The target was ribosomal protein S18-alanine N-acetyltransferase.

Target sequence: MIRRDMAEVLQIEDESFDFPWLEDDFIRCLRQRNCIGMCAEYEDRVVGFMIYELHKTRIYLLNLAVAEQMRRRGVGSQMIAKLIAKLSQQRRNRLLTEVRETNLDAQIFFRENGFRAISVLRGFYEDTPEDAYLMQYRHDPSTERRDSPMNRISRFAG

Starting binder sequence: NNEGYELVVTLVLFNRGPPNDRIEDLYIIAKRKVTLAQRIFRRGGLNFEQAKERVERAKRFMEALMKEVGGDLVELSLKIELIPV

The two are predicted to dock like this:
């Protein structure tokens, strides 16, 4: 994620969330060695992004958004597939994220991408009284997800 | 923006028991709750005392959940500072 990307990322973030990250939030996160930002691009524009943390046995997805005009075109699922491809039986074997109980679209999106709710985190969000669902994707070595059904899908600029 | 101050929170997990994925997940979640309180503070949505209370409450809640798993072998250490920027 570079400075030019930041402006487009901030625009997508601001249109996507009621309590959006500000530039300083992105900078503070990306300063950490284990925090990674990735952009999805279409026609030389940023159309989606995600921020995730690498841990010893898991990946935590901190933020994911797709530009409104590009939603329901598979951009989000392609970004998630990229993270799932980083999982392995012998190292990081699961992917975790928190979803607001009131965000049904995100809940459905993650379920469609193989996540399951494994816990309810009561009072998680300080800006609202909402609970969070902790959602998890667990690597399945038998699925052979490393096969490249479309060998050139993963051409994200980074 | 709270007049050029930053809310600095140090949250450290001590686990004298065996490594445990559930406890580690709860620790990561605790840090995310703290980060959210810090964001609200930076925007002026909380004064220092309110932010401190929220962070202390998050620590107590998350520590209790961790202790359901690891008992007295688990402890969260919390330090809160207001530092000039």

All structures and binding effects described here were predicted by computation, and none was measured experimentally.

## Variant 1: A37I

A37I, in the binder's first helix, greatly reduced predicted binding relative to the starting design. Ala37 had only grazed target Glu126, and the variant could not be placed reliably on the target. A larger, branched side chain may have been hard to accommodate among the neighbors present in this design, although the contacts did not establish a cause. The starting design remained the incumbent.

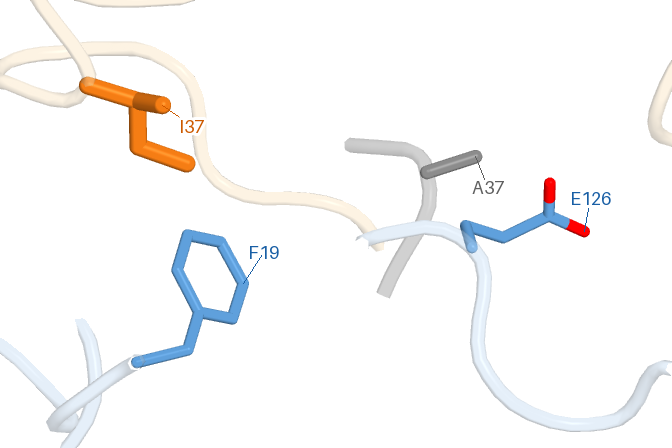
A37I overlaid on the earlier design's pose, with the old side chain in gray, the new one in orange, and target Phe19 and Glu126 in blue. Here and below, any dashes link polar atoms that lie close in one sampled model; the discussion ignores those that don't recur across predictions.

## Variant 2: I28M

The first-helix change I28M was computed to be unfavorable and was not kept. Ile28 had rested against target His55 and Tyr60, whereas no dependable bound arrangement emerged with methionine. Both side chains are hydrophobic, so the result suggested that these target rings suited the compact shape of isoleucine better than a longer, more flexible chain.

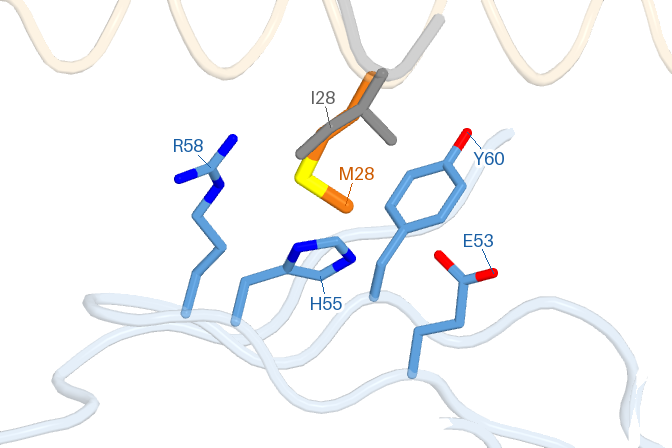
I28M with target Glu53, His55, Arg58 and Tyr60.

## Variant 3: M62Y

With M62Y, in the second helix, predicted binding improved. Met62 had made no persistent contact with the target, while Tyr62 just reached target Phe124. Elsewhere, binder Asp21 lost its salt bridge to target Arg94. The aromatic ring may have filled space at the edge of the interface or steadied the binder's fold, but so light a contact did not fully explain the gain. This variant became the incumbent.

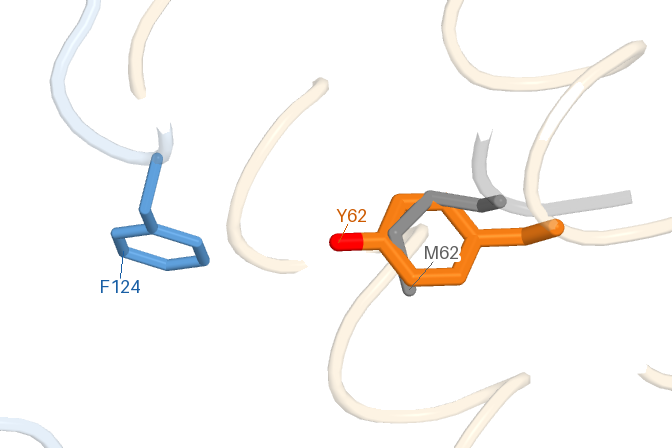
M62Y with target Phe124.

## Variant 4: F14T and R54K

Combining F14T in the first strand with R54K in the second helix was computed to be favorable. Binder position 14 had no lasting target contact as either phenylalanine or threonine. Lys54 preserved the packing and salt bridge that arginine had made with target Glu126, but not the hydrogen bond to that residue's backbone, which therefore appeared dispensable. Neither change was tested alone, so the gain belonged to the pair, and both were carried forward.

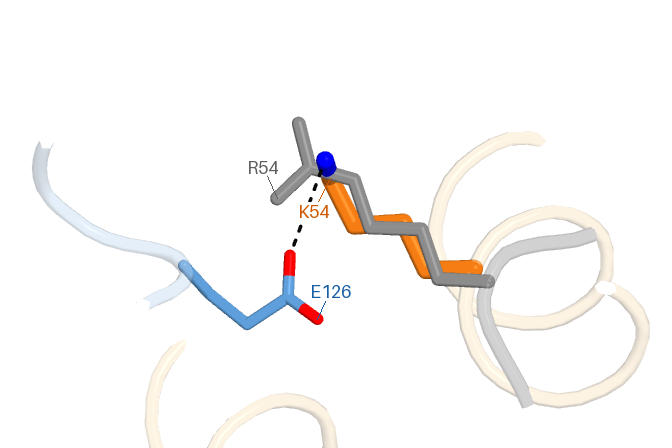
R54K with target Glu126.

## Variant 5: E6A and E24M

E6A in the first strand and E24M in the first helix together reduced predicted binding sharply. Binder Glu6 had formed a salt bridge with target Arg28, and binder Glu24 had lightly touched target Arg58. The variant had no trustworthy bound structure. Each change removed a negative charge beside a target arginine, a plausible cost, although their shares could not be separated. Both were discarded.

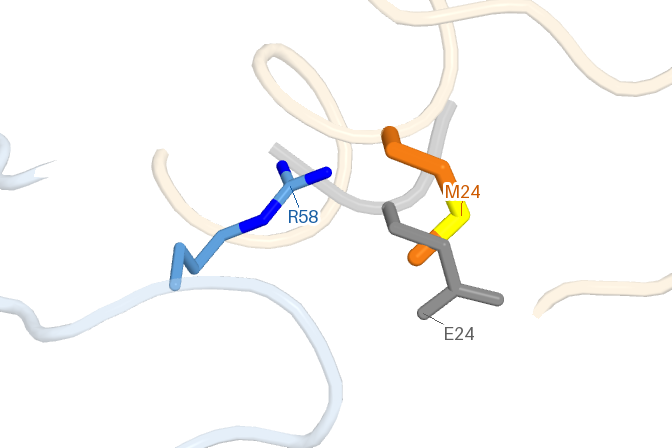
E24M with target Arg58.

## Variant 6: K33Y

K33Y, midway along the first helix, was computed to be strongly unfavorable, and the incumbent stood. Lys33 had hydrogen-bonded to the backbone of target Gly123 and Phe124, lain against Phe124, and paired with the charge of Glu126. With tyrosine, the binder's position became uncertain. Lysine offers a slender hydrocarbon chain ending in a charged hydrogen-bond donor, a combination that a rigid, neutral ring probably could not supply to this target loop.

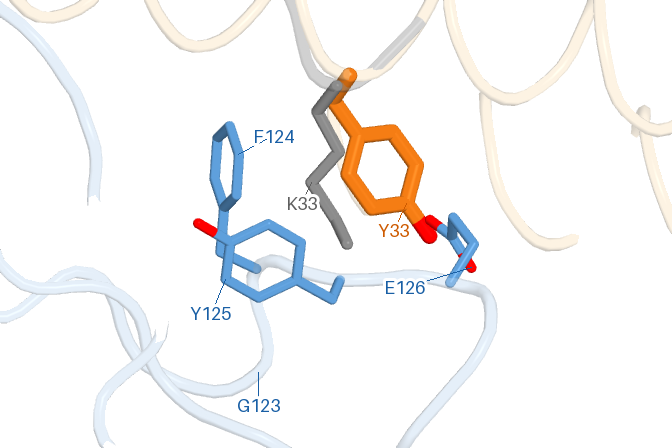
K33Y overlaid on the earlier design's pose, with target Gly123, Phe124, Tyr125 and Glu126.

## Variant 7: K33Y and R57E

When K33Y was paired with R57E in the second helix, predicted binding was greatly reduced. Binder Arg57 had not engaged the target consistently, and the variant yielded no reliable complex. Losing the bonds between Lys33 and the target loop was the simplest explanation, since K33Y alone had also caused a large drop. R57E offered no evident rescue, and neither change was retained.

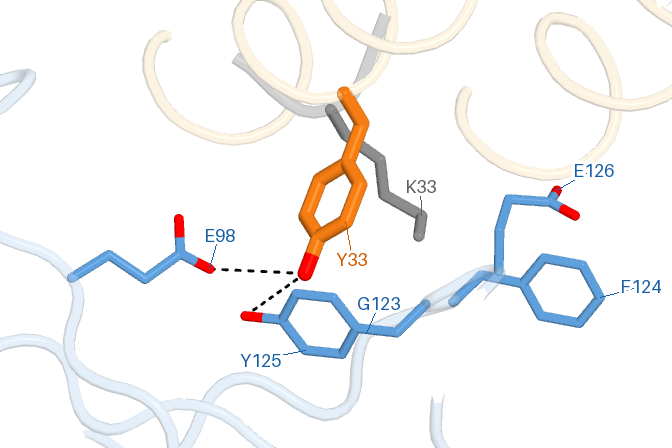
K33Y with target Glu98 and Gly123 through Glu126.

## Variant 8: E24Q and R39M

The first-helix pair E24Q and R39M reduced predicted binding and was set aside. Gln24 lay against target Arg58, which glutamate had only brushed. Met39 still contacted target Trp21 and Asp25, but lacked arginine's salt bridge to that aspartate, as well as its packing and backbone hydrogen bond with target Phe19. Binder Ile40 and Arg43 also lost contact with Phe19. These losses pointed toward the removal of arginine's charged, hydrogen-bonding tip, though a cost from neutralizing Glu24 could not be excluded.

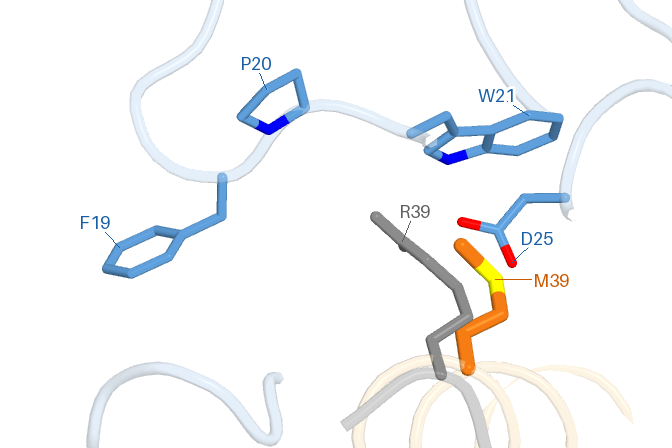
R39M with target Phe19, Pro20, Trp21 and Asp25.

## Variant 9: D21Q and E24S

D21Q and E24S, near the start of the first helix, were computed to be highly unfavorable together. Binder Asp21 had held target Arg58 through a salt bridge and a backbone hydrogen bond, with Glu24 in marginal contact with the same arginine. The variant could not be positioned with confidence. Glutamine and serine are polar but neutral, which suggested that polarity could not stand in for negative charge in this region. The incumbent was retained.

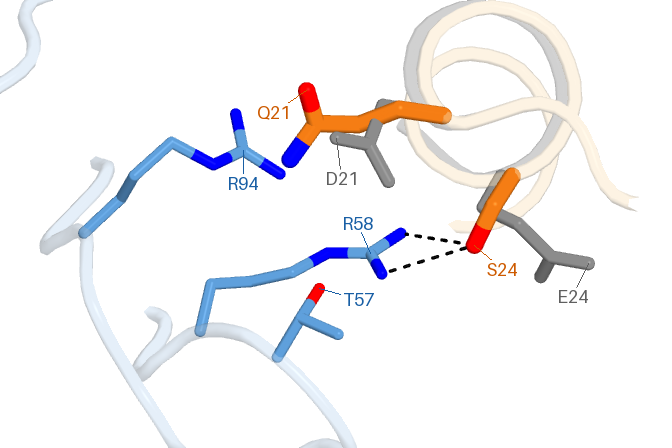
D21Q and E24S with target Thr57, Arg58 and Arg94.

## Variant 10: K33F

With K33F, predicted binding was again greatly reduced, and the change was dropped. No credible bound arrangement was obtained. A phenylalanine side chain can neither donate hydrogen bonds to the backbone of target Gly123 and Phe124 nor form a salt bridge with Glu126. Taken with K33Y, this implied that an aromatic ring, with or without a hydroxyl, was a poor substitute for lysine here.

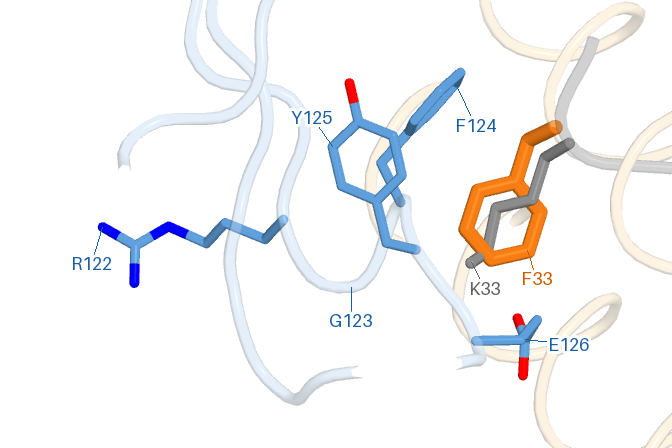
K33F with target residues Arg122 through Glu126.

## Variant 11: D25Y

D25Y, in the binder's first helix, was computed to be unfavorable. The aspartate had formed salt bridges with target Arg58 and Arg94, whereas tyrosine leaned on target Leu134. Binder Glu24 gained packing with target Lys56 and hydrogen bonds to the backbone of Lys56 and Thr57. However, binder Ile29 lost contact with target Phe124, and binder Arg42 and Arg43 lost their respective salt bridges to target Asp24 and Asp25. The new contacts apparently did not repay the loss of charge pairing along the helix, and the incumbent stayed.

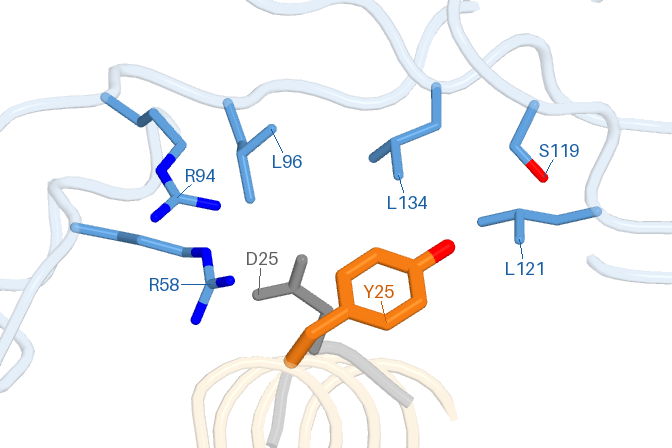
D25Y with target Arg58, Arg94, Leu96, Ser119, Leu121 and Leu134.

## Variant 12: E24D and I28T

Introducing E24D and I28T into the first helix reduced predicted binding severely, so neither was kept. Ile28 had nestled against target His55, Arg58 and Tyr60, while Glu24 had scarcely reached Arg58. How the variant would sit on the target was unresolved. Threonine offers less hydrophobic surface than isoleucine, aspartate has a shorter reach than glutamate, and both replacements are less suited to a helix. Any of these effects could have contributed.

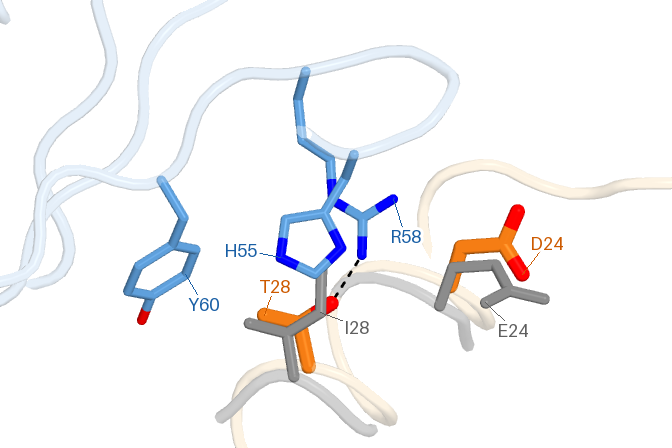
I28T and E24D with target His55, Arg58 and Tyr60.

## Variant 13: I40A

I40A, toward the end of the first helix, improved predicted binding. Ile40 had contacted target Phe19 and Glu126, and alanine kept only the contact with Glu126. Binder Ile29 and Arg32 also ceased to lie against target Phe124, and binder Arg39 lost its hydrogen bond to the Phe19 backbone. These losses did not explain the gain. Alanine may have relieved crowding or stabilized the helix, a conformation it favors. The change entered the incumbent.

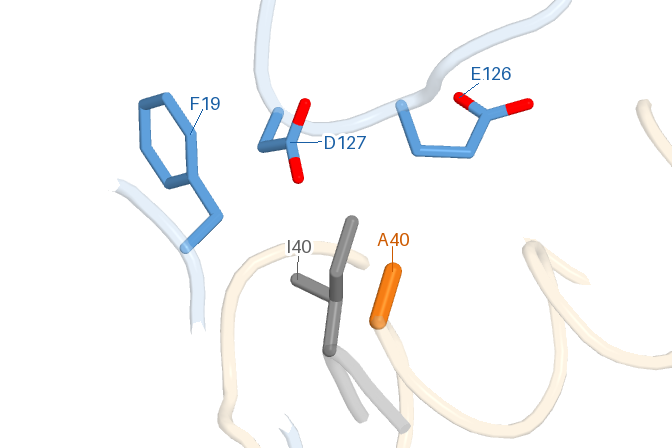
I40A with target Phe19, Glu126 and Asp127.

## Variant 14: K33Y and R42Q

K33Y together with R42Q, both in the first helix, was computed to be strongly unfavorable. Binder Arg42 had formed salt bridges with target Asp24 and Asp25 while lying against the like-charged target Arg28. The variant gave no dependable complex. Both changes removed positive charges from acidic partners, but because K33Y had already been damaging alone, the result said little about glutamine at position 42. The pair was rejected.

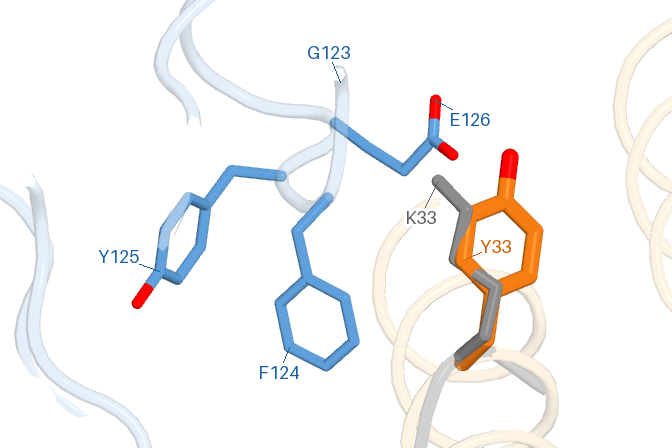
K33Y superimposed on the earlier design's pose, with target Gly123, Phe124, Tyr125 and Glu126.

## Variant 15: E6Y

The first-strand change E6Y greatly reduced predicted binding and was not adopted. Tyr6 still lay against target Arg28, but the salt bridge made by glutamate was gone. Aromatic rings can associate favorably with arginine, yet this position appeared to need a negative charge. That reading also fitted the earlier variant containing E6A.

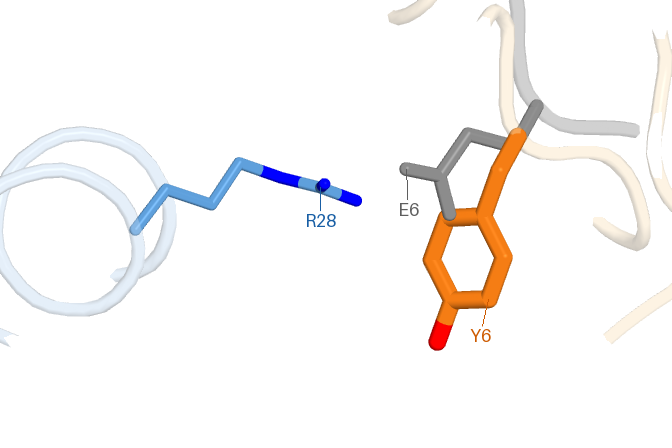
E6Y with target Arg28.

## Variant 16: R42H

R42H was computed to be unfavorable, leaving the incumbent in place. His42 made only glancing contact with target Arg28 and did not reproduce the salt bridges to target Asp24 and Asp25. Histidine is shorter than arginine and mostly uncharged at neutral pH. Pairing with the aspartates on this target helix thus seemed to be worth more than relieving any repulsion from Arg28.

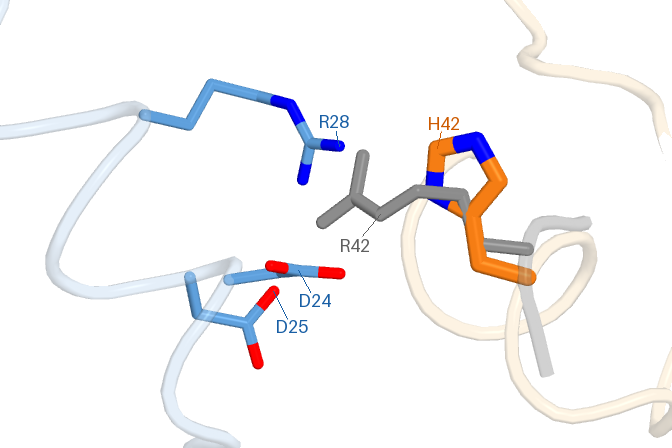
R42H with target Asp24, Asp25 and Arg28.

## Variant 17: A37I and G45K

With A37I in the first helix and G45K in the following loop, predicted binding improved, and both changes were carried forward. Ile37 settled against target Glu126, which alanine had only skimmed, and binder Ile29 regained contact with target Phe124. Lys45 had no stable partner on the target.

A37I alone had been strongly unfavorable in the starting design. One possibility was that I40A, about a helical turn away, had since made room for isoleucine. However, the incumbent also carried F14T, R54K and M62Y, and G45K could have acted through loop shape or overall charge, so the cause of the reversal was not isolated.

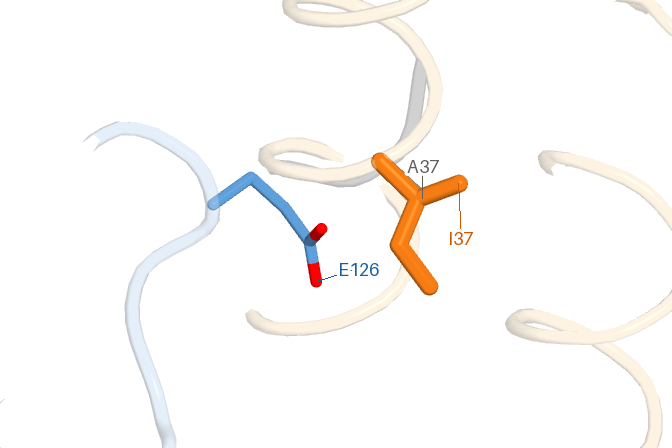
A37I with target Glu126.

## Variant 18: K33I and K54H

K33I in the first helix and K54H in the second were together computed to be highly unfavorable. Ile33 retained contact with target Phe124 but lost lysine's backbone hydrogen bonds and its salt bridge to target Glu126. His54 offered Glu126 a hydrogen bond in place of packing and a salt bridge. Binder Arg32 gained contact with Phe124 as Ile29 lost it, and binder Leu36 parted from target Tyr125. Removing the positive charges around Glu126 was a likely cause, consistent with the other Lys33 replacements. Neither change was kept.

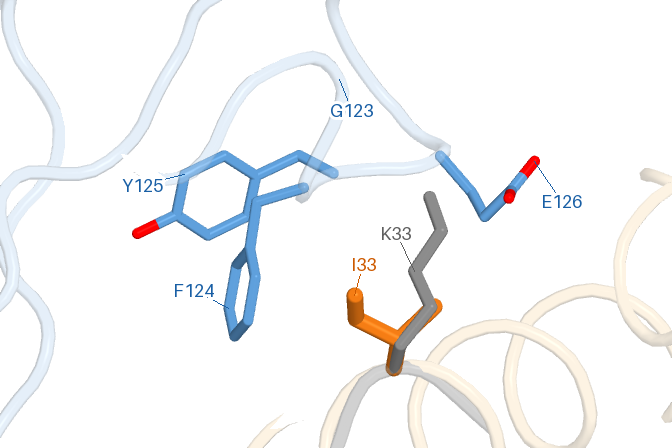
K33I with target Gly123, Phe124, Tyr125 and Glu126.

## Final design

Variant 17 ranked highest overall, with predicted binding greatly improved over the start and a confidently modelled interface. It carried F14T, A37I, I40A, G45K, R54K and M62Y.

Final binder sequence: NNEGYELVVTLVLTNRGPPNDRIEDLYIIAKRKVTLIQRAFRRGKLNFEQAKEKVERAKRFYEALMKEVGGDLVELSLKIELIPV

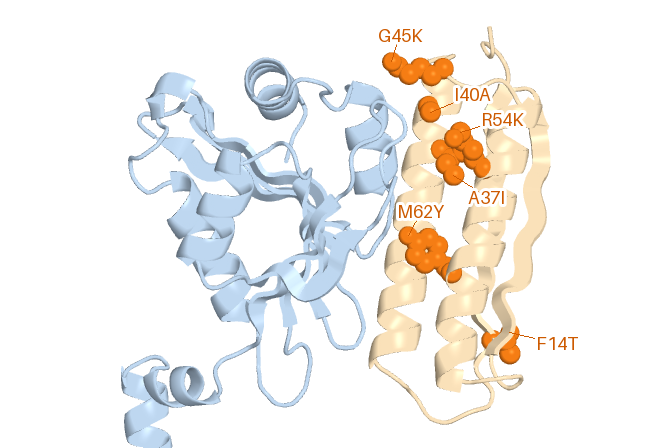
The whole final complex, with the target in pale blue, the binder in pale orange, and side chains that differ from the start as orange spheres.

## What the predictions favored

The predictions favored a binder whose first helix matched the target's charges along its length. At one end, binder Asp21, Glu24 and Asp25 paired with target Arg58, and Asp25 also reached target Arg94. At the other, binder Arg39, Arg42 and Arg43 met the acidic patch of target Asp24 and Asp25, while Glu6 on the binder's strand paired with target Arg28. Single changes supported acidic side chains at binder positions 6 and 25 and arginine at 42. The case for the others rested on paired changes or contacts alone.

The most consistent preference was for lysine at binder position 33, bonded to the backbone of target Gly123 and Phe124 and sharing target Glu126 with binder Lys54. Nearby, binder Arg32 paired with target Glu98. Aliphatic side chains supplied much of the central packing, with binder Ile28 against target His55, Arg58 and Tyr60, and binder Ile29 and Leu36 around target Phe124. Of these aliphatic positions only 28 was varied, and isoleucine was preferred. Alanine at 40 and tyrosine at 62 were each favorable alone, whereas isoleucine at 37 was accepted only in a later design and alongside G45K.

The predictions argued against trading the salt bridges of binder Glu6, Asp25, Lys33 or Arg42 for neutral or aromatic side chains, even when the replacement still touched the target. The computed gains came from changes around those charged positions that left the charges themselves in place.